# Fitting a minibinder to an Arf-GAP surface

How does a small helical protein grip a surface where greasy side chains lie among charged ones? This site, on an Arf-GAP domain-containing protein from flowering plants (Mesangiospermae), mixes tryptophan, methionine and leucine with arginines, lysines and aspartate. Covering the nonpolar groups risks stripping water from the charges, which then need new partners.

Target sequence: MNEKANVSKELNAKHKKILEGLLKLPENKECADCKAKGPRWASVNLGIFICMQCSGIHRSLGVHISKVRSATLDTWLPEQVAFIQHMGNEKANNYWEAELPPNYDRVGIENFIRAKYVS

Starting binder, 92 residues: PRLTPAEKERLGRRLARKVRRRLDELSPPARELARDYLNGYAAGDSYYDFYHDVIDLLDGVTEEEFEAMSDDEAVDAILRAFERAVEEEARQ

Computed backbone of the complex, before any changes:
Amino acid sequence: MNEKANVSKELNAKHKKILEGLLKLPENKECADCKAKGPRWASVNLGIFICMQCSGIHRSLGVHISKVRSATLDTWLPEQVAFIQHMGNEKANNYWEAELPPNYDRVGIENFIRAKYVS
Amino acid sequence: PRLTPAEKERLGRRLARKVRRRLDELSPPARELARDYLNGYAAGDSYYDFYHDVIDLLDGVTEEEFEAMSDDEAVDAILRAFERAVEEEARQ
């Protein structure tokens, strides 16, 4: 039995409403990495919302770096929801992009993401 | 015996391909949801992850039960899961 089998349908429905609300916050309306509008994926351990393209790159980093879930379809664990409620794209990028120059070019997004999260 | 990681990746890729070929059987909102979901795994070439994650979408189905399904049974179950997700979202 997987751990997600212990999330009731009622709790999952509550979580989906919470995630929907988070996606409406200004800081989460753009992908944390490439700034594409309307991210529908997330890294649950980094606490960020990311677009489909960046989610694929995150999966290539490995689950020890980034664990990707759909923000609209997948069932999340309660601690994952609580963490992204606390974090979000603005707080996460205050850390991960703290020393990023203004106007830094995000072309070559795979290299950008790898450099951002993998030392 | 249980599937190896390489076998899971091959099965996940095969099932994702078969689901994609039948997206037109879904209602328009379920089709959009399913296409976005499938494209996420295609973007990362992550079909081992797809195999495990798609089982989580199937209500009450264990990995052992999923491995016992034919491809047609698995694809049917996955398509129903996309439709169910849309129905549950609308139910509020």

All structures here, and all judgments of whether binding rises, falls or holds, are computed rather than measured.

Initially, binder helix 2 lies against target W41, M52 and L73, while binder helix 3 offers aspartates to target R59 and R69. Each candidate is built from the best design so far.

## The contact faces of helices 2 and 3

The first candidate changes Y to R at position 37 and G to S at position 44, both in helix 2. Per the model, this probably lowers affinity greatly. Binder Y37 normally rests against target W41, S70 and L73 and hydrogen-bonds to target D74, whereas binder G44 only grazes target G56. The variant cannot be placed reliably. Losing the tyrosine is a plausible cause, though the substitutions are not separated, and the starting design stays.

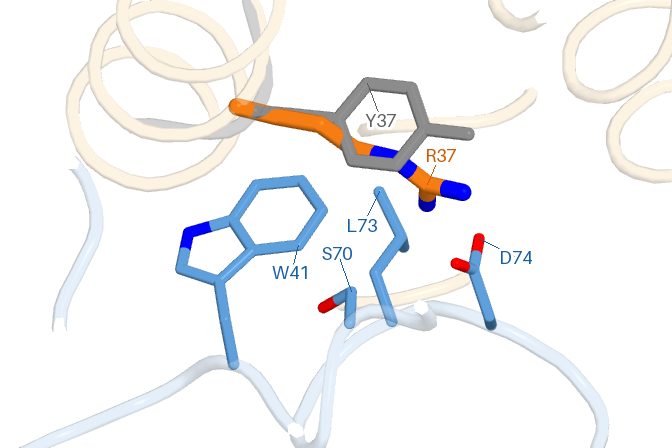
Y to R at position 37, overlaid on the earlier pose, with the old side chain gray, the new one orange and target W41, S70, L73 and D74 blue. These views use one predicted model apiece and draw its polar contacts as dashes; the description keeps to bonds found in a majority of the models.

Changing D to E at position 36, L to K at position 57 and E to M at position 89 may make the binder more potent than the starting design, the model predicts. Binder residue 36 trades a hydrogen bond to target W41 for packing and a salt bridge with target R40. In helix 3, K57 retains leucine's contact with target L73, hydrogen-bonds to that residue's backbone and pairs with target D74. Lysine's greasy stem and charged tip seem suited to this mixed patch. Binder M89, in helix 5, brushes target T72. All three substitutions are carried forward, sharing the credit.

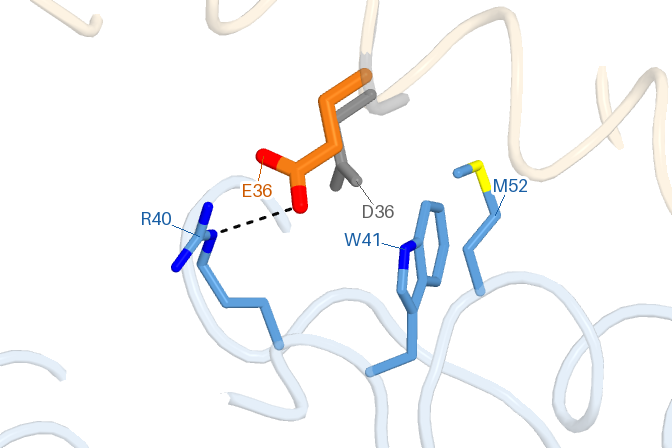
D to E at position 36, with target R40, W41 and M52.

Compared with the best design so far, the binder carrying D to E at position 49 shows essentially no change in predicted affinity. Either acid in this helix 3 position forms a salt bridge with target R59, so charge may matter more than length. The substitution is not kept.

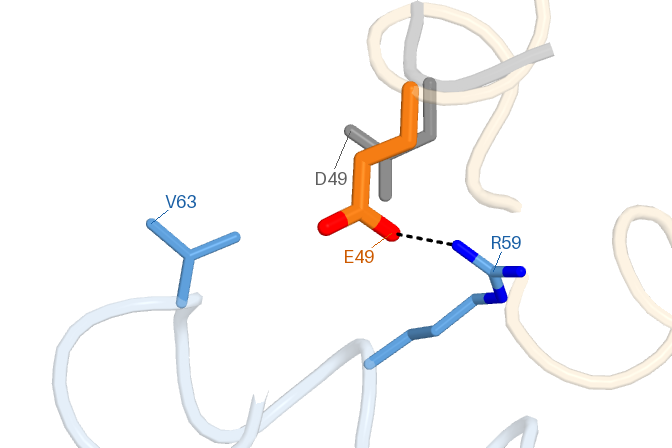
D to E at position 49, beside target R59 and V63.

For N to D at position 39, D to P at position 56 and M to L at position 89, the computed result is a loss of binding. Binder residue 39 still touches target M52, and binder L89 reaches target K16. Proline meets target K4 but gives up a salt bridge to target R69. Lacking a backbone NH, it may also disturb helix 3. None of these is retained.

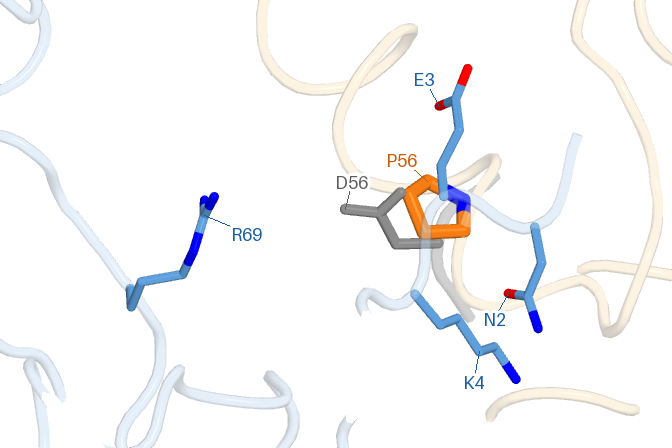
D to P at position 56, near target N2, E3, K4 and R69.

Per the model, K to R at position 57 with A to V at position 85 probably lowers affinity. The valine, in helix 5, settles against target L73. Arginine keeps the hydrogen bond to the target L73 backbone, but loses the D74 salt bridge and approaches the like charge of target K16. Placement of the positive charge may therefore matter, and the candidate is dropped.

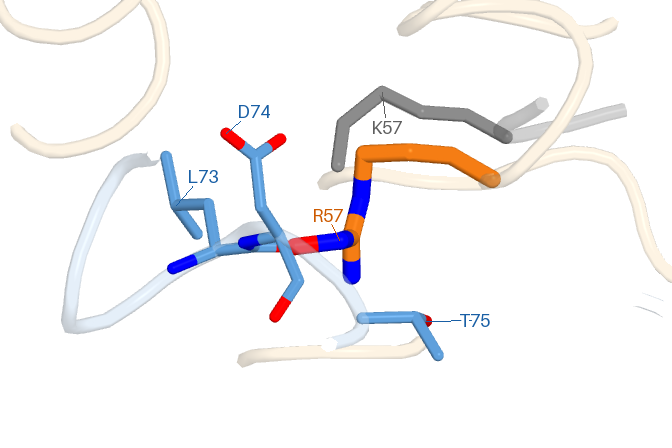
K to R at position 57, with target L73, D74 and T75.

## The periphery and the helix 2 face

Substituting T to S at position 4 and P to E at position 29 may strengthen predicted binding relative to the best design so far. Neither position, in an early loop and helix 2 respectively, contacts the target steadily before or after. Elsewhere, binder A43 and E88 gain contacts with target M52 and K9 respectively, while binder D56 loses its bridge to target R69. The contacts offer no direct explanation. Both substitutions are carried forward.

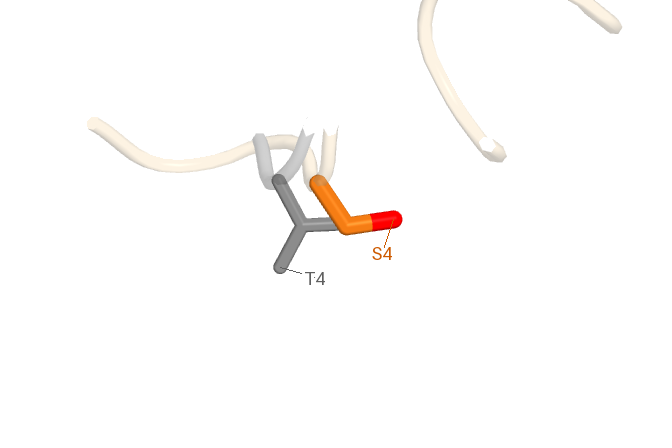
T to S at position 4, with no target residue near enough to draw.

Against the best design so far, the binder carrying Y to A at position 41 and E to I at position 63 shows a large predicted loss of affinity. No dependable bound arrangement emerges. Binder Y41 had touched target W41 and R59 and hydrogen-bonded to the latter, whereas E63, in helix 4, had no lasting contact. Removing the ring and its hydroxyl is the likelier cause.

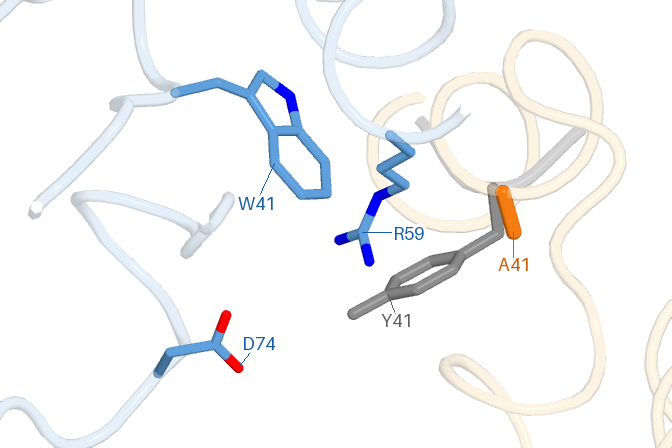
Y to A at binder position 41, with target W41, R59 and D74.

With E to D at position 36 and M to E at position 89, modelled binding falls below that of the best design so far. Both restore starting residues. The shorter aspartate loses the salt bridge to target R40, perhaps for lack of reach, and binder E89 only skims target K16 and T72. At least one of binder E36 and M89 thus appears useful, and both stay.

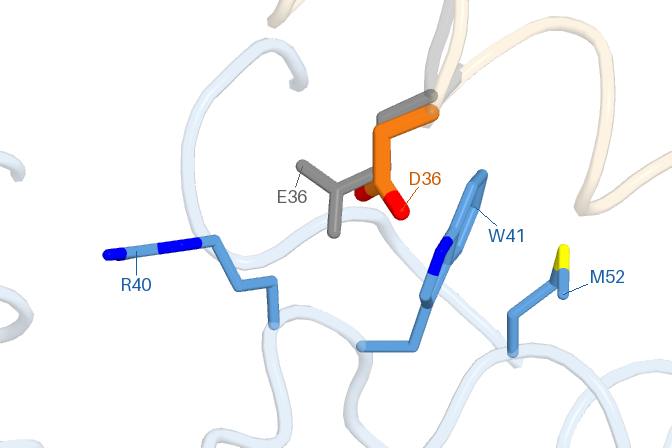
E to D at position 36, alongside target R40, W41 and M52.

## The patch around target L73 and D74

According to the model, Y to F at position 37 probably lowers affinity sharply, and the binder has no trustworthy placement. This single substitution removes only the hydroxyl that hydrogen-bonds to target D74. The inference is that a ring alone cannot satisfy this partly polar patch.

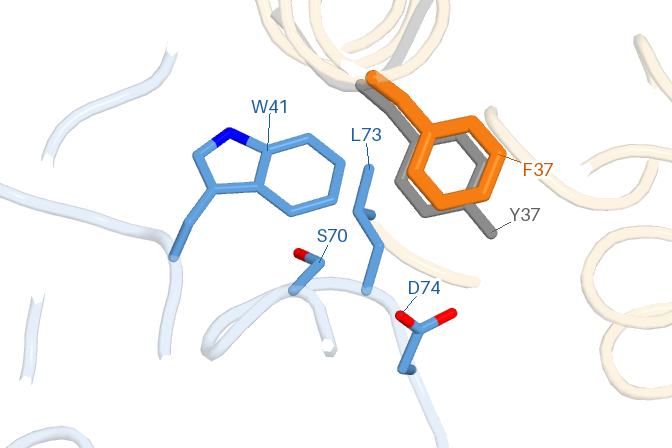
Y to F at position 37, among target W41, S70, L73 and D74.

Changing Y to N at position 37 may leave the binder far less potent in the prediction. Asparagine touches target L73 but loses the contacts with target W41, S70 and D74. Binder Y41 also loses its hydrogen bond to target R59. Polarity without tyrosine's reach and broad surface appears insufficient.

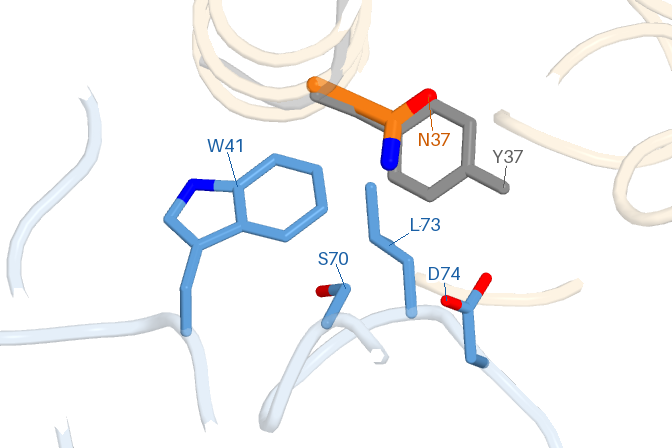
Y to N at position 37, facing target W41, S70, L73 and D74.

The candidate combining Y to F at position 37, K to L at position 57 and M to R at position 89 shows a large loss of computed affinity. Its position on the target is uncertain. It removes both binder groups that bonded to target D74, but since phenylalanine alone is already so costly, little can be concluded about the other substitutions.

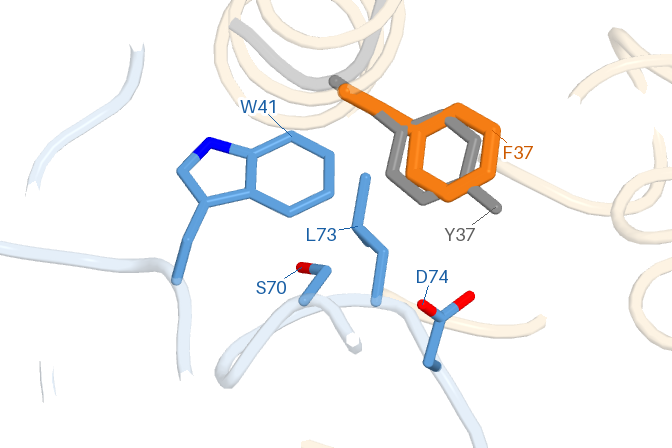
Y to F at position 37, overlaid on the earlier pose, with target W41, S70, L73 and D74.

For P to E at position 28, S to N at position 46 and K to L at position 57, predicted binding lies far below the best design so far. Binder residue 28 has no steady contact either way, and loop residue 46 still touches target R59. Leucine rests on target L73, but its side chain can neither hydrogen-bond to the backbone there nor pair with target D74, which plausibly contributes to the loss.

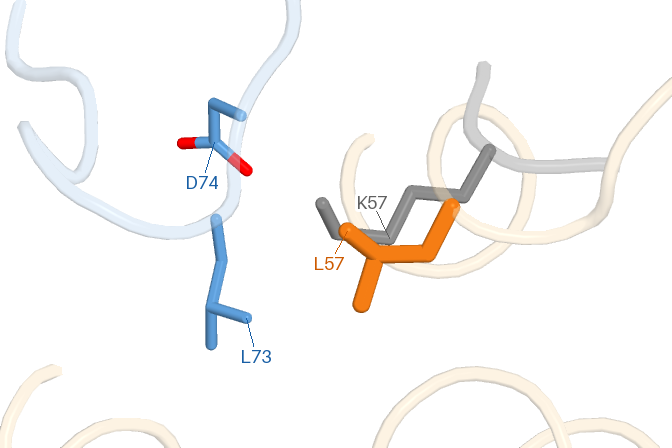
K to L at position 57, beside target L73 and D74.

## Around target M52 and R59

Per the model, N to D at position 39 with S to D at position 46 probably weakens affinity greatly. Binder D39 stays against target M52. Binder D46 gains a salt bridge to target R59, but binder D53 loses its own, and binder A43 leaves target M52. The acids may be competing for one arginine, or a charge beside methionine may be costly. Both candidates containing D39 fare worse, though neither isolates it.

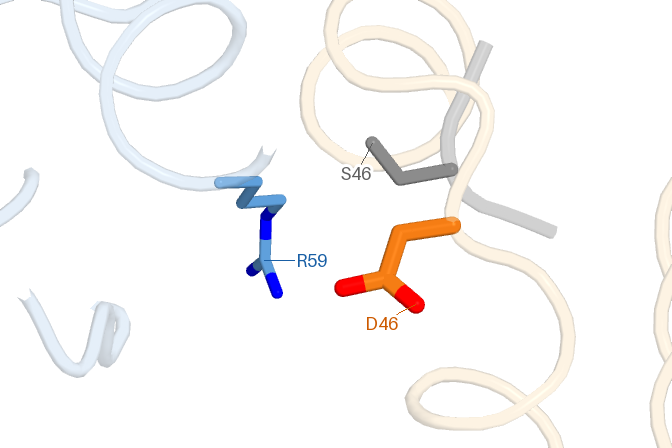
S to D at position 46, next to target R59.

Together, A to T at position 34, E to W at position 36 and R to Q at position 84 may render the binder much less potent, by the model's estimate. The binder docks differently. Its W36 contacts target W41, M52, S55, G56, R59 and V68, but the salt bridge to target R40 is gone, and binder T34 and Q84 make no stable contact. The bulky ring may gather its contacts at the expense of the original fit. The best design so far is unchanged.

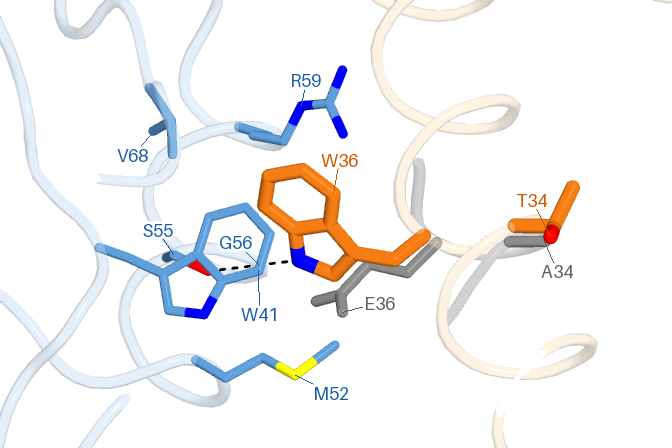
E to W at position 36 and A to T at position 34, with the old binder overlaid on the new pose and target W41, M52, S55, G56, R59 and V68.

## Where helix 2 meets target L73

Compared with the best design so far, the binder carrying A to I at position 34 shows a gain in predicted affinity. Like alanine, isoleucine only grazes target L73. Binder Q92 gains contact with target K16 and a hydrogen bond to the target K17 backbone, while binder L33 and F82 leave target L73 and binder E36 stops packing against target R40. The larger side chain may shift how the binder sits, but its own contacts do not explain the gain. It is carried forward.

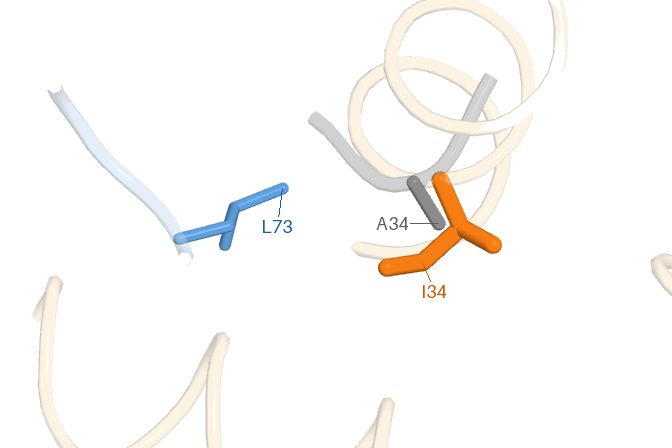
A to I at position 34, near target L73.

With Y to W at position 37 and R to L at position 91, the modelled result is a large loss of binding. Tryptophan still hydrogen-bonds to target D74 and touches target W41 and L73, but no longer packs against target S70 or D74. Binder residue 91 has no steady contact either way, and binder Q92 loses its new interactions. Ring shape may matter alongside hydrogen bonding, although tryptophan is not tested alone.

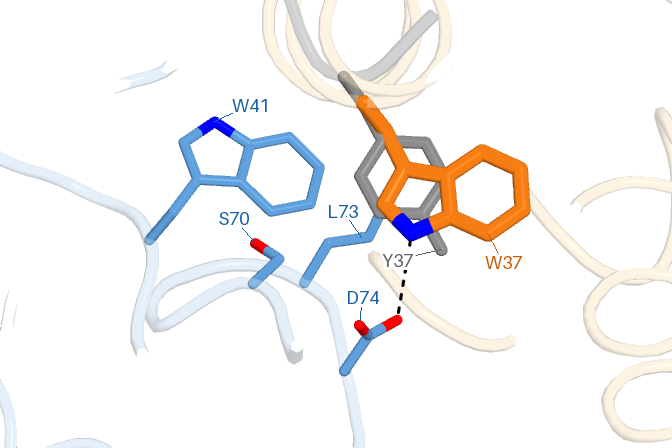
Y to W at position 37, with target W41, S70, L73 and D74.

## The whole interface

The best design overall is the one that adds I34, and it is predicted to bind far better than the start. It also carries S4, E29, E36, K57 and M89.

Final sequence: PRLSPAEKERLGRRLARKVRRRLDELSPEARELIREYLNGYAAGDSYYDFYHDVIDKLDGVTEEEFEAMSDDEAVDAILRAFERAVEEMARQ

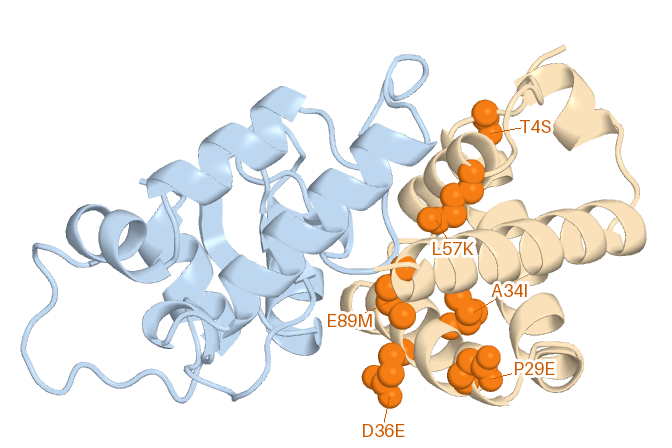
The final complex, with the target pale blue, the binder pale orange and side chains that differ from the start as orange spheres.

The predictions favor side chains that combine nonpolar surface with a well-placed polar tip. Tyrosine at binder position 37 is the clearest case, covering target W41, S70 and L73 while bonding to target D74. Evidence from combined substitutions also supports lysine at 57, for target D74 and the L73 backbone, and tyrosine at 41, for target R59. Binder acids at 49 and 53 pair with that arginine, D53 also reaches target R69, and either acid serves at 49.

Around this core, the predictions favor isoleucine at 34 and the pairing of glutamate at 36 with methionine at 89, which end up against target M52 and T72 respectively. They disfavor every tested replacement of binder Y37. With less certainty about individual causes, they also disfavor arginine or leucine at 57, alanine at 41, proline at 56, tryptophan at 36 and extra acids at 39 and 46.